# Fitting a minibinder to a nuclear transport factor 2 family protein

A surface made largely of β-strands and small side chains poses an awkward chemical problem: a binder has to cover valines, glycines and proline while leaving the neighbouring polar groups satisfied. Such is this site on a nuclear transport factor 2 family protein from Nocardioides aestuarii, where the strands are bordered by loops, a helix and several acidic residues. Every structure and binding outcome described here is computed, not measured.

Target sequence: MPSRTIAGMDHVAAFDAAVDSGDWEGFARRFSEDAVMVFHGVPAGPFEGRAAIAAAYAADPPDEPLEVVGPVVVDGDFLVLHFCWVDSGGTGTMRLRLDPAGLVARLEVSFDPPSDG

Starting binder, 93 residues: SREEALEKLKKVFPHFSDEQLINLYKGFVDHPEEVYQAFPPEERKELERLKKEAEENPGKKEEYYLFILRKFYPKRSEEEIEIIAKFMVEYFD

In silico complex, binder last:
């Protein structure tokens, strides 16, 4: 049985695969039926339910992959990881809570403001 | 030196600040239970052996960190993994 910390890495890998394939319905199946997805730092969401999450990605599909920096860390019920957008270089933080079946029940994504660099 | 190690790491991750990189990679030291749980049971003895060797001999810390980083980042090049490991040796006890 894979650890929760590796499950966080797997989530980002699946996101990147969906960027490549365009299969956002398939990606959304990783979420529980009543999952909630919240974005901070952009005017989007919250999205409640797997169907709403699939529709959100389909309506505005991400076009570049993410890369995880550092470990995936457990903070209570959440997995916490830090990422950058591979092409544009923007950074952020992702917090995931999994249900007992290993599906994502809650996803919180915070995007950092652009650096002056 | 610490300075050289950090500068090399920033070339791999140019969008992160010095503080972010230090704090993020310190997570592998600060969360040993999560590191341990990432390995399948058949690899845990080797992980424990390497950890004990690194605790007893600072010259073995790089080998221990490399073992961890390869597990967490199987798609990264060995060159990038080595840069991260050497950074961790310079910055963390």

Each mutant is made from the best design so far, the template, and compared with it. All changes are in the binder.

## F16L

F16L, in a binder loop, is predicted to be deleterious. Leucine keeps the position hydrophobic without the ring, but neither the starting design nor the mutant docks convincingly, so no contacts explain the result.

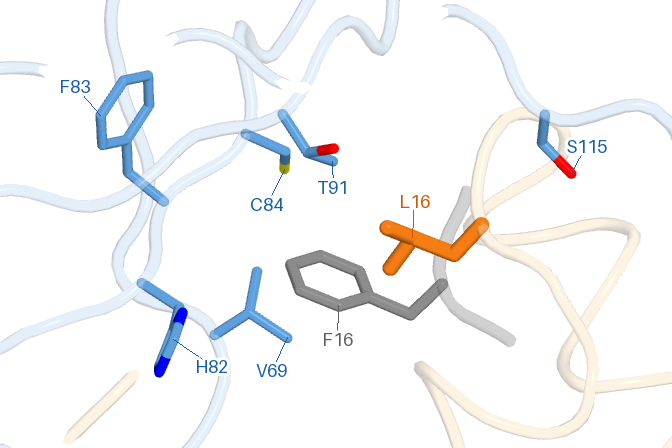
F16L, with the old side chain gray, the new one orange and target residues, including V69, C84 and T91, blue. The close-ups each come from a single predicted structure, whose polar contacts are dashed; the text follows the consensus of the predictions, so the two can differ.

## F28L and F72Y

Pairing F28L in helix 2 with F72Y in helix 5 is expected to hurt. One change removes a ring and the other adds a hydroxyl. There is still no reliable complex to interpret, and the starting design remains the template.

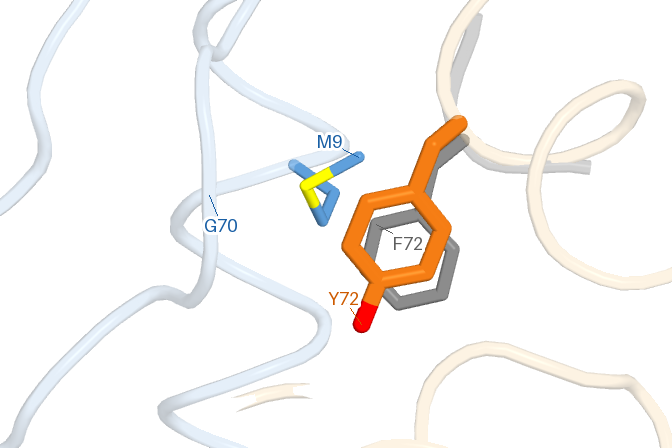
F72Y near target M9 and G70, with the old binder laid onto the new pose.

## K71R

With K71R in helix 5, the design is more likely to bind, by the model. The binder now takes up a defined position, with the arginine just grazing target I6 and M9. Guanidinium offers a broader surface than lysine's amine, but so light a contact hardly explains the gain. This mutant becomes the template.

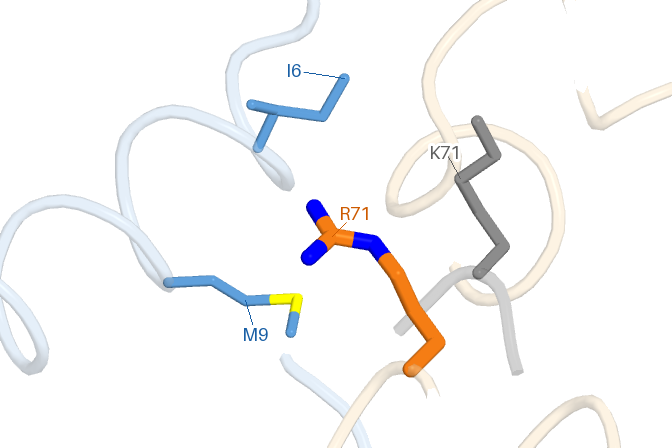
K71R beside target I6 and M9.

## H15S and E34M

Together, H15S and E34M are predicted to be harmful. In the template, loop residue H15 hydrogen-bonds to the backbone of target S88 and lies against G89, while E34 in helix 3 rests on target T5, V72 and V73. The mutant cannot be placed reliably. Serine may be too short, or methionine a poor substitute for a carboxylate; the pair does not tell us which.

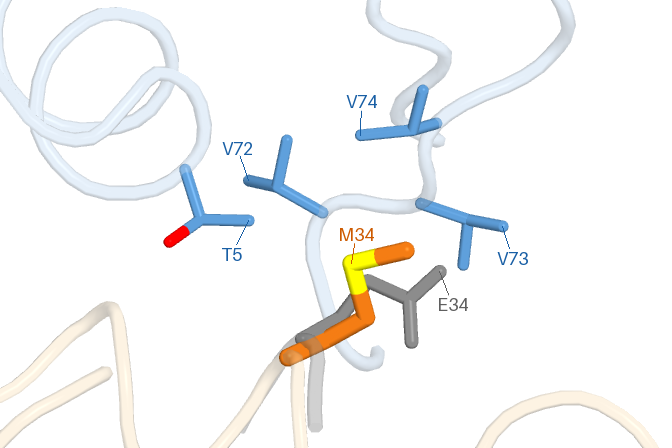
E34M among target T5, V72, V73 and V74.

## F28L

On its own, F28L is expected to hurt badly. Binder F28 covers target G70 and P71, and with leucine the docking becomes uncertain. Glycine leaves its backbone exposed and proline often stacks against aromatic rings, so a flat face probably suits this patch better than a branched side chain.

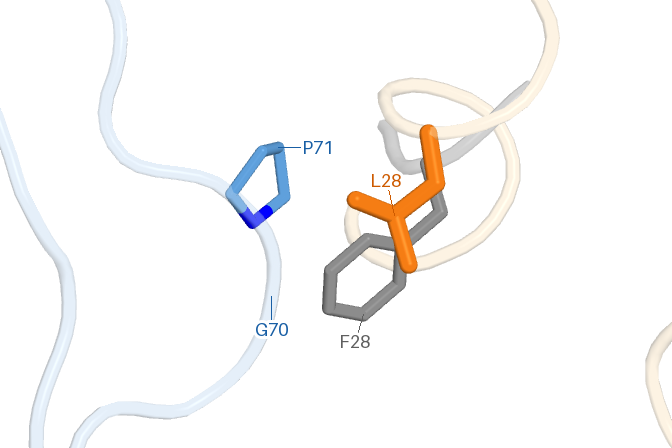
F28L next to target G70 and P71.

## E34Q

E34Q leaves the design less likely to bind, by the model. The glutamate lies against target T5, V72 and V73, whereas the mutant has no dependable binding mode. Glutamine is nearly the same shape, which suggests that charge or hydrogen bonding matters, although the contacts show no charged partner to explain it.

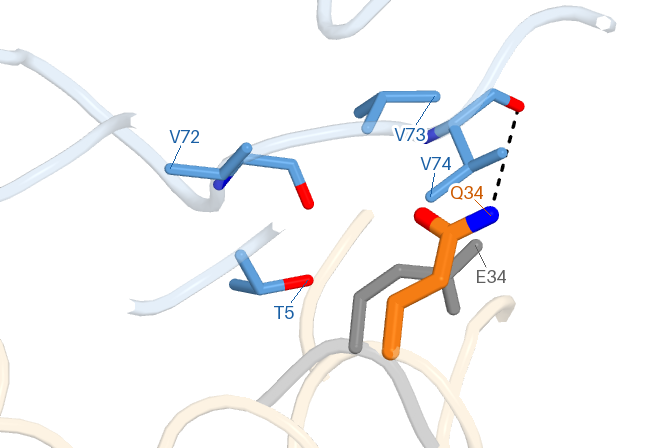
E34Q with target T5, V72, V73 and V74.

## F28Y

F28Y is predicted to be strongly beneficial. Tyrosine still covers target G70 and P71 and adds a hydrogen bond to the G70 backbone, plausibly satisfying a polar group that phenylalanine can only cover.

The rest of the interface adjusts. Binder F13 reaches target V69 and binder Q37 meets target S3, while binder L24 leaves V69 and binder Y73 loses its packing and hydrogen bond with target V68. The tyrosine is carried forward.

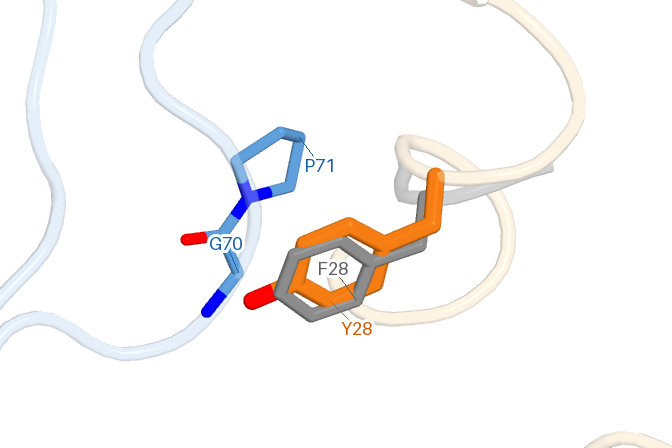
F28Y beside target G70 and P71.

## Q37E and A38S

Q37E and A38S, neighbours in helix 3, are expected to help greatly. Binder Q37 leans on target S3 and hydrogen-bonds to it through its own backbone; E37 gives up the packing but extends the backbone bonding to target T5. Where binder A38 only brushes target T5, I6 and M9, S38 bonds to T5 through both backbone and hydroxyl.

A better polar fit around the threonine is a likely reason, though neither change can be credited alone. Binder L24 also returns to target V69. Both changes enter the template.

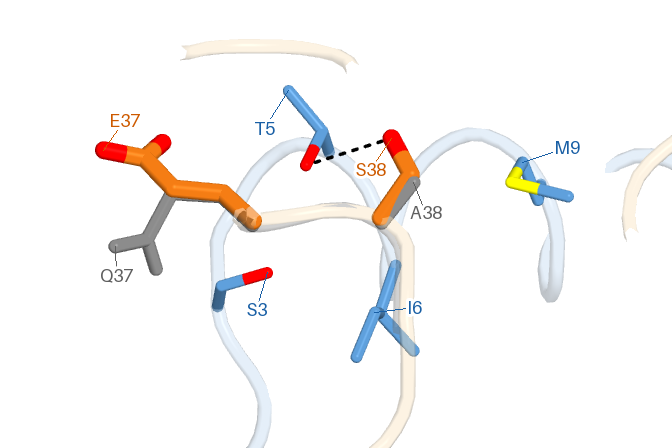
Q37E and A38S with target S3, T5, I6 and M9.

## H15K and K75R

The mutant carrying the loop changes H15K and K75R is more likely to bind, by the model. In this template H15 touches only target G89; lysine recovers the hydrogen bond to the S88 backbone and runs along both G89 and G90. Binder R75 keeps the salt bridge that K75 makes with target D16 and also reaches target P65.

Elsewhere, binder Q20 gains a hydrogen bond to target D112 and binder R76 settles against target E67, while binder L24 leaves target V69. Longer reach may help at either changed position, and both changes are kept.

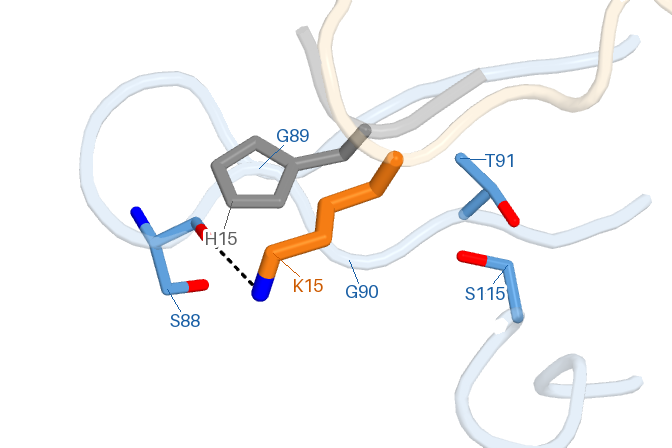
H15K alongside target S88, G89, G90 and T91.

## Y28F

The reversion Y28F is predicted to be very harmful. The ring still sits over target G70 and P71, but the bond to the G70 backbone is gone. Binder K15 loses target G90 and binder Q20 loses target D112, and renewed contacts from binder L24 and Y73 to target V69 and V68 do not compensate. The hydroxyl appears to help set the position of the whole binder, and Y28 stays.

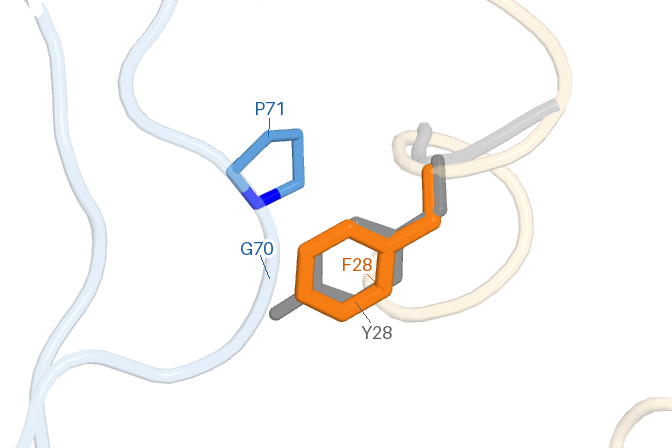
Y28F at target G70 and P71.

## K15F and S38Y

Combining K15F with S38Y is expected to hurt considerably. Binder F15 keeps target G89 but loses G90 and the bond to S88. Binder Y38 spreads over target T5, I6 and M9, giving up serine's hydrogen bonds to T5. Binder E34 now bonds to T5 instead of nestling against it, and loses its bond to the backbone of target V74. Aromatic bulk seems a poor exchange for the original polar contacts, at one or both positions.

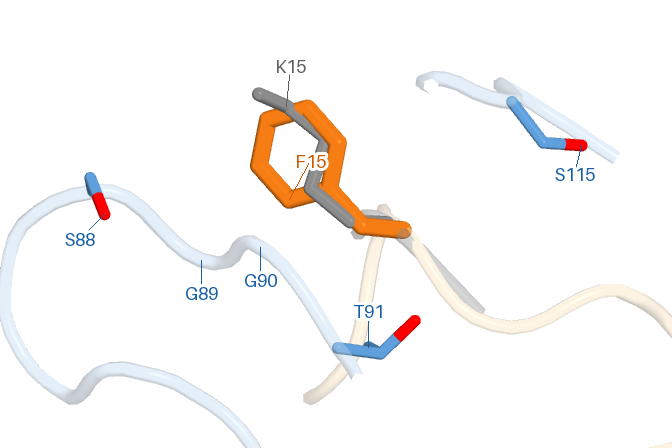
K15F near target S88, G89, G90 and T91.

## F16R

F16R makes the design far less likely to bind, by the model. The phenylalanine sits among target V69, C84 and T91, of which arginine keeps only C84. Binder F13 also comes off V69, and binder K15 off target G89 and G90. Contacts gained by binder L24 with V69, and by binder H31 and V35 with target P71, do not rescue it. A charged side chain is probably ill suited to this mostly nonpolar patch.

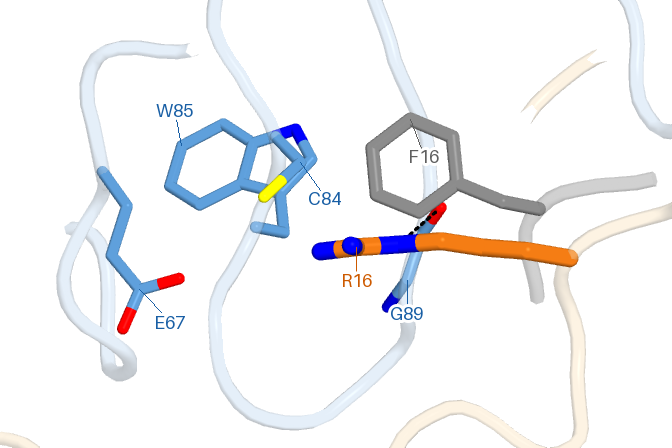
F16R with target E67, C84, W85 and G89, the old binder laid onto the new pose.

## Y28R

Y28R is predicted to be severely deleterious. In place of tyrosine's close fit to target G70 and P71, there is no trustworthy complex. Arginine can donate hydrogen bonds, but that evidently is not enough: this spot seems to prefer a donor held on a rigid ring.

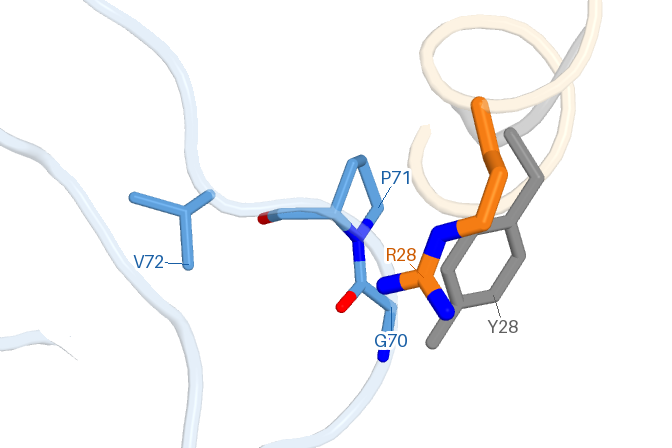
Y28R beside target G70, P71 and V72.

## K15Y and R76N

The loop changes K15Y and R76N are expected to hurt a great deal. In the template, K15 engages target S88 through G90, and R76 lies against target E67 in a salt bridge. The mutant has no clear placement. Asparagine lacks arginine's reach and charge, and tyrosine lacks lysine's flexibility, so either could be responsible.

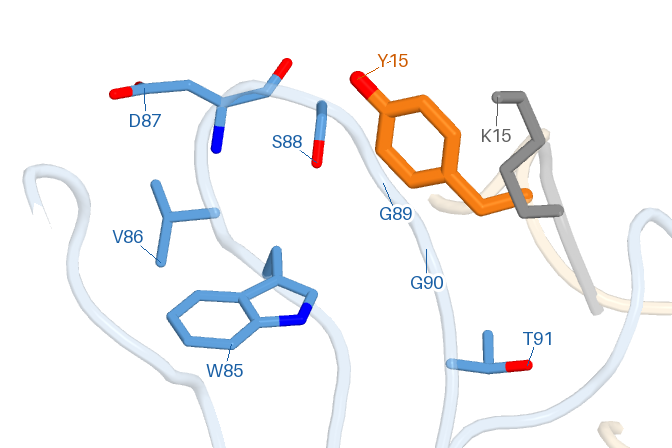
K15Y near target W85 through T91, with the mutant laid onto the earlier design's pose.

## F16M and L24M

With F16M and L24M, binding is much less likely, by the model. The template's F16 contacts target V69, C84 and T91, and its L24, in helix 2, rests against target H82; the mutant does not dock reliably. Methionine is also hydrophobic, so shape or rigidity probably matters at one position at least.

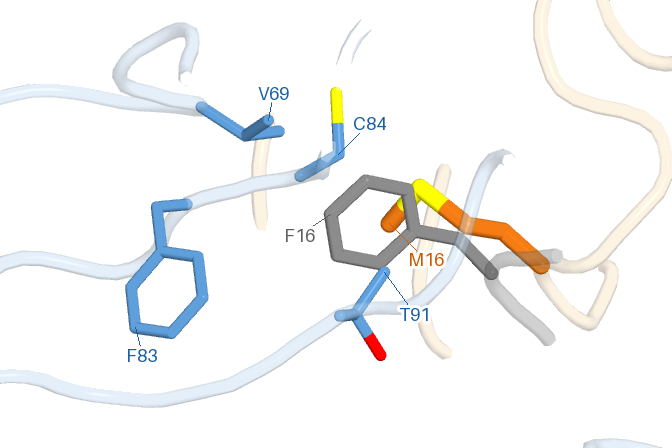
F16M among target V69, F83, C84 and T91.

## E37P and F39V

E37P with F39V is predicted to be highly harmful. The backbone of binder E37 hydrogen-bonds to target S3, whereas loop residue F39 only skims target I6. The mutant's position on the target is uncertain. Proline removes a backbone NH and may distort helix 3, though valine could also disturb the binder's own packing.

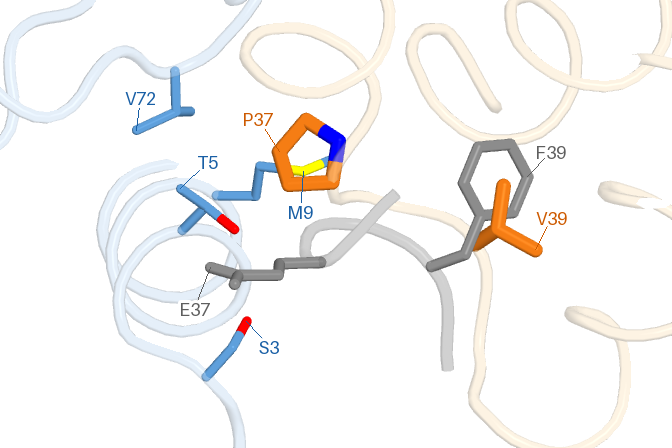
E37P and F39V near target S3, T5, M9 and V72, with the mutant laid onto the earlier design's pose.

## K15I and F16L

Together, K15I and F16L are predicted to be strongly deleterious. Isoleucine keeps target G89 but loses G90 and the bond to S88, while leucine retains target T91 and loses V69 and C84. Binder F13, Q20 and E34 also lose interactions, against gains by binder L24, R71 and Y73. The shorter, branched side chains seem unable to span this part of the sheet.

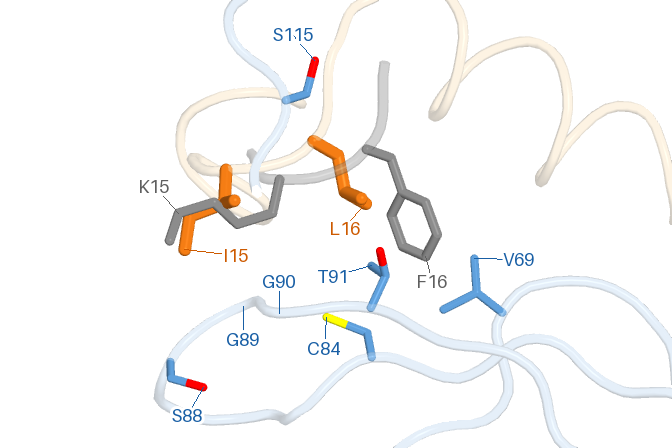
K15I and F16L with target V69, C84 and S88 through T91.

## What this target wants from a binder

The best design carries H15K, F28Y, Q37E, A38S, K71R and K75R. By the model it is far more likely to bind than the starting design, and its interface is confidently predicted.

Final sequence: SREEALEKLKKVFPKFSDEQLINLYKGYVDHPEEVYESFPPEERKELERLKKEAEENPGKKEEYYLFILRRFYPRRSEEEIEIIAKFMVEYFD

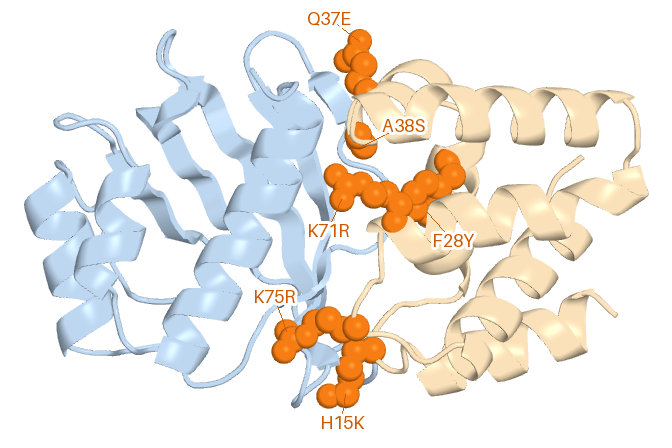
The final complex, with the target pale blue, the binder pale orange and side chains that differ from the start as orange spheres.

The predictions favor aromatic rings at two binder positions, both supported by single changes. Tyrosine at 28 covers target G70 and P71 while bonding to the backbone, and phenylalanine at 16 spans target V69, C84 and T91. Binder F13, Y25 and Y73 add further rings around V69.

Around these, the predictions favor polar side chains. Glutamate at binder position 34 lies by target T5, V73 and V74. Paired changes give less direct support to lysine at 15 for the target's S88 backbone, serine at 38 for target T5, glutamate at 37 with its backbone bonded to target S3, and arginines at 75 and 76 for target D16 and E67. Arginine at 71 is favored too, although it makes no clear contact in the final complex.

The predictions argue against replacing either key ring with an aliphatic or charged side chain, removing the hydroxyl at 28, or neutralizing 34. More tentatively, they disfavor proline at 37 and bulky or nonpolar replacements that give up the hydrogen bonds at 15 and 38.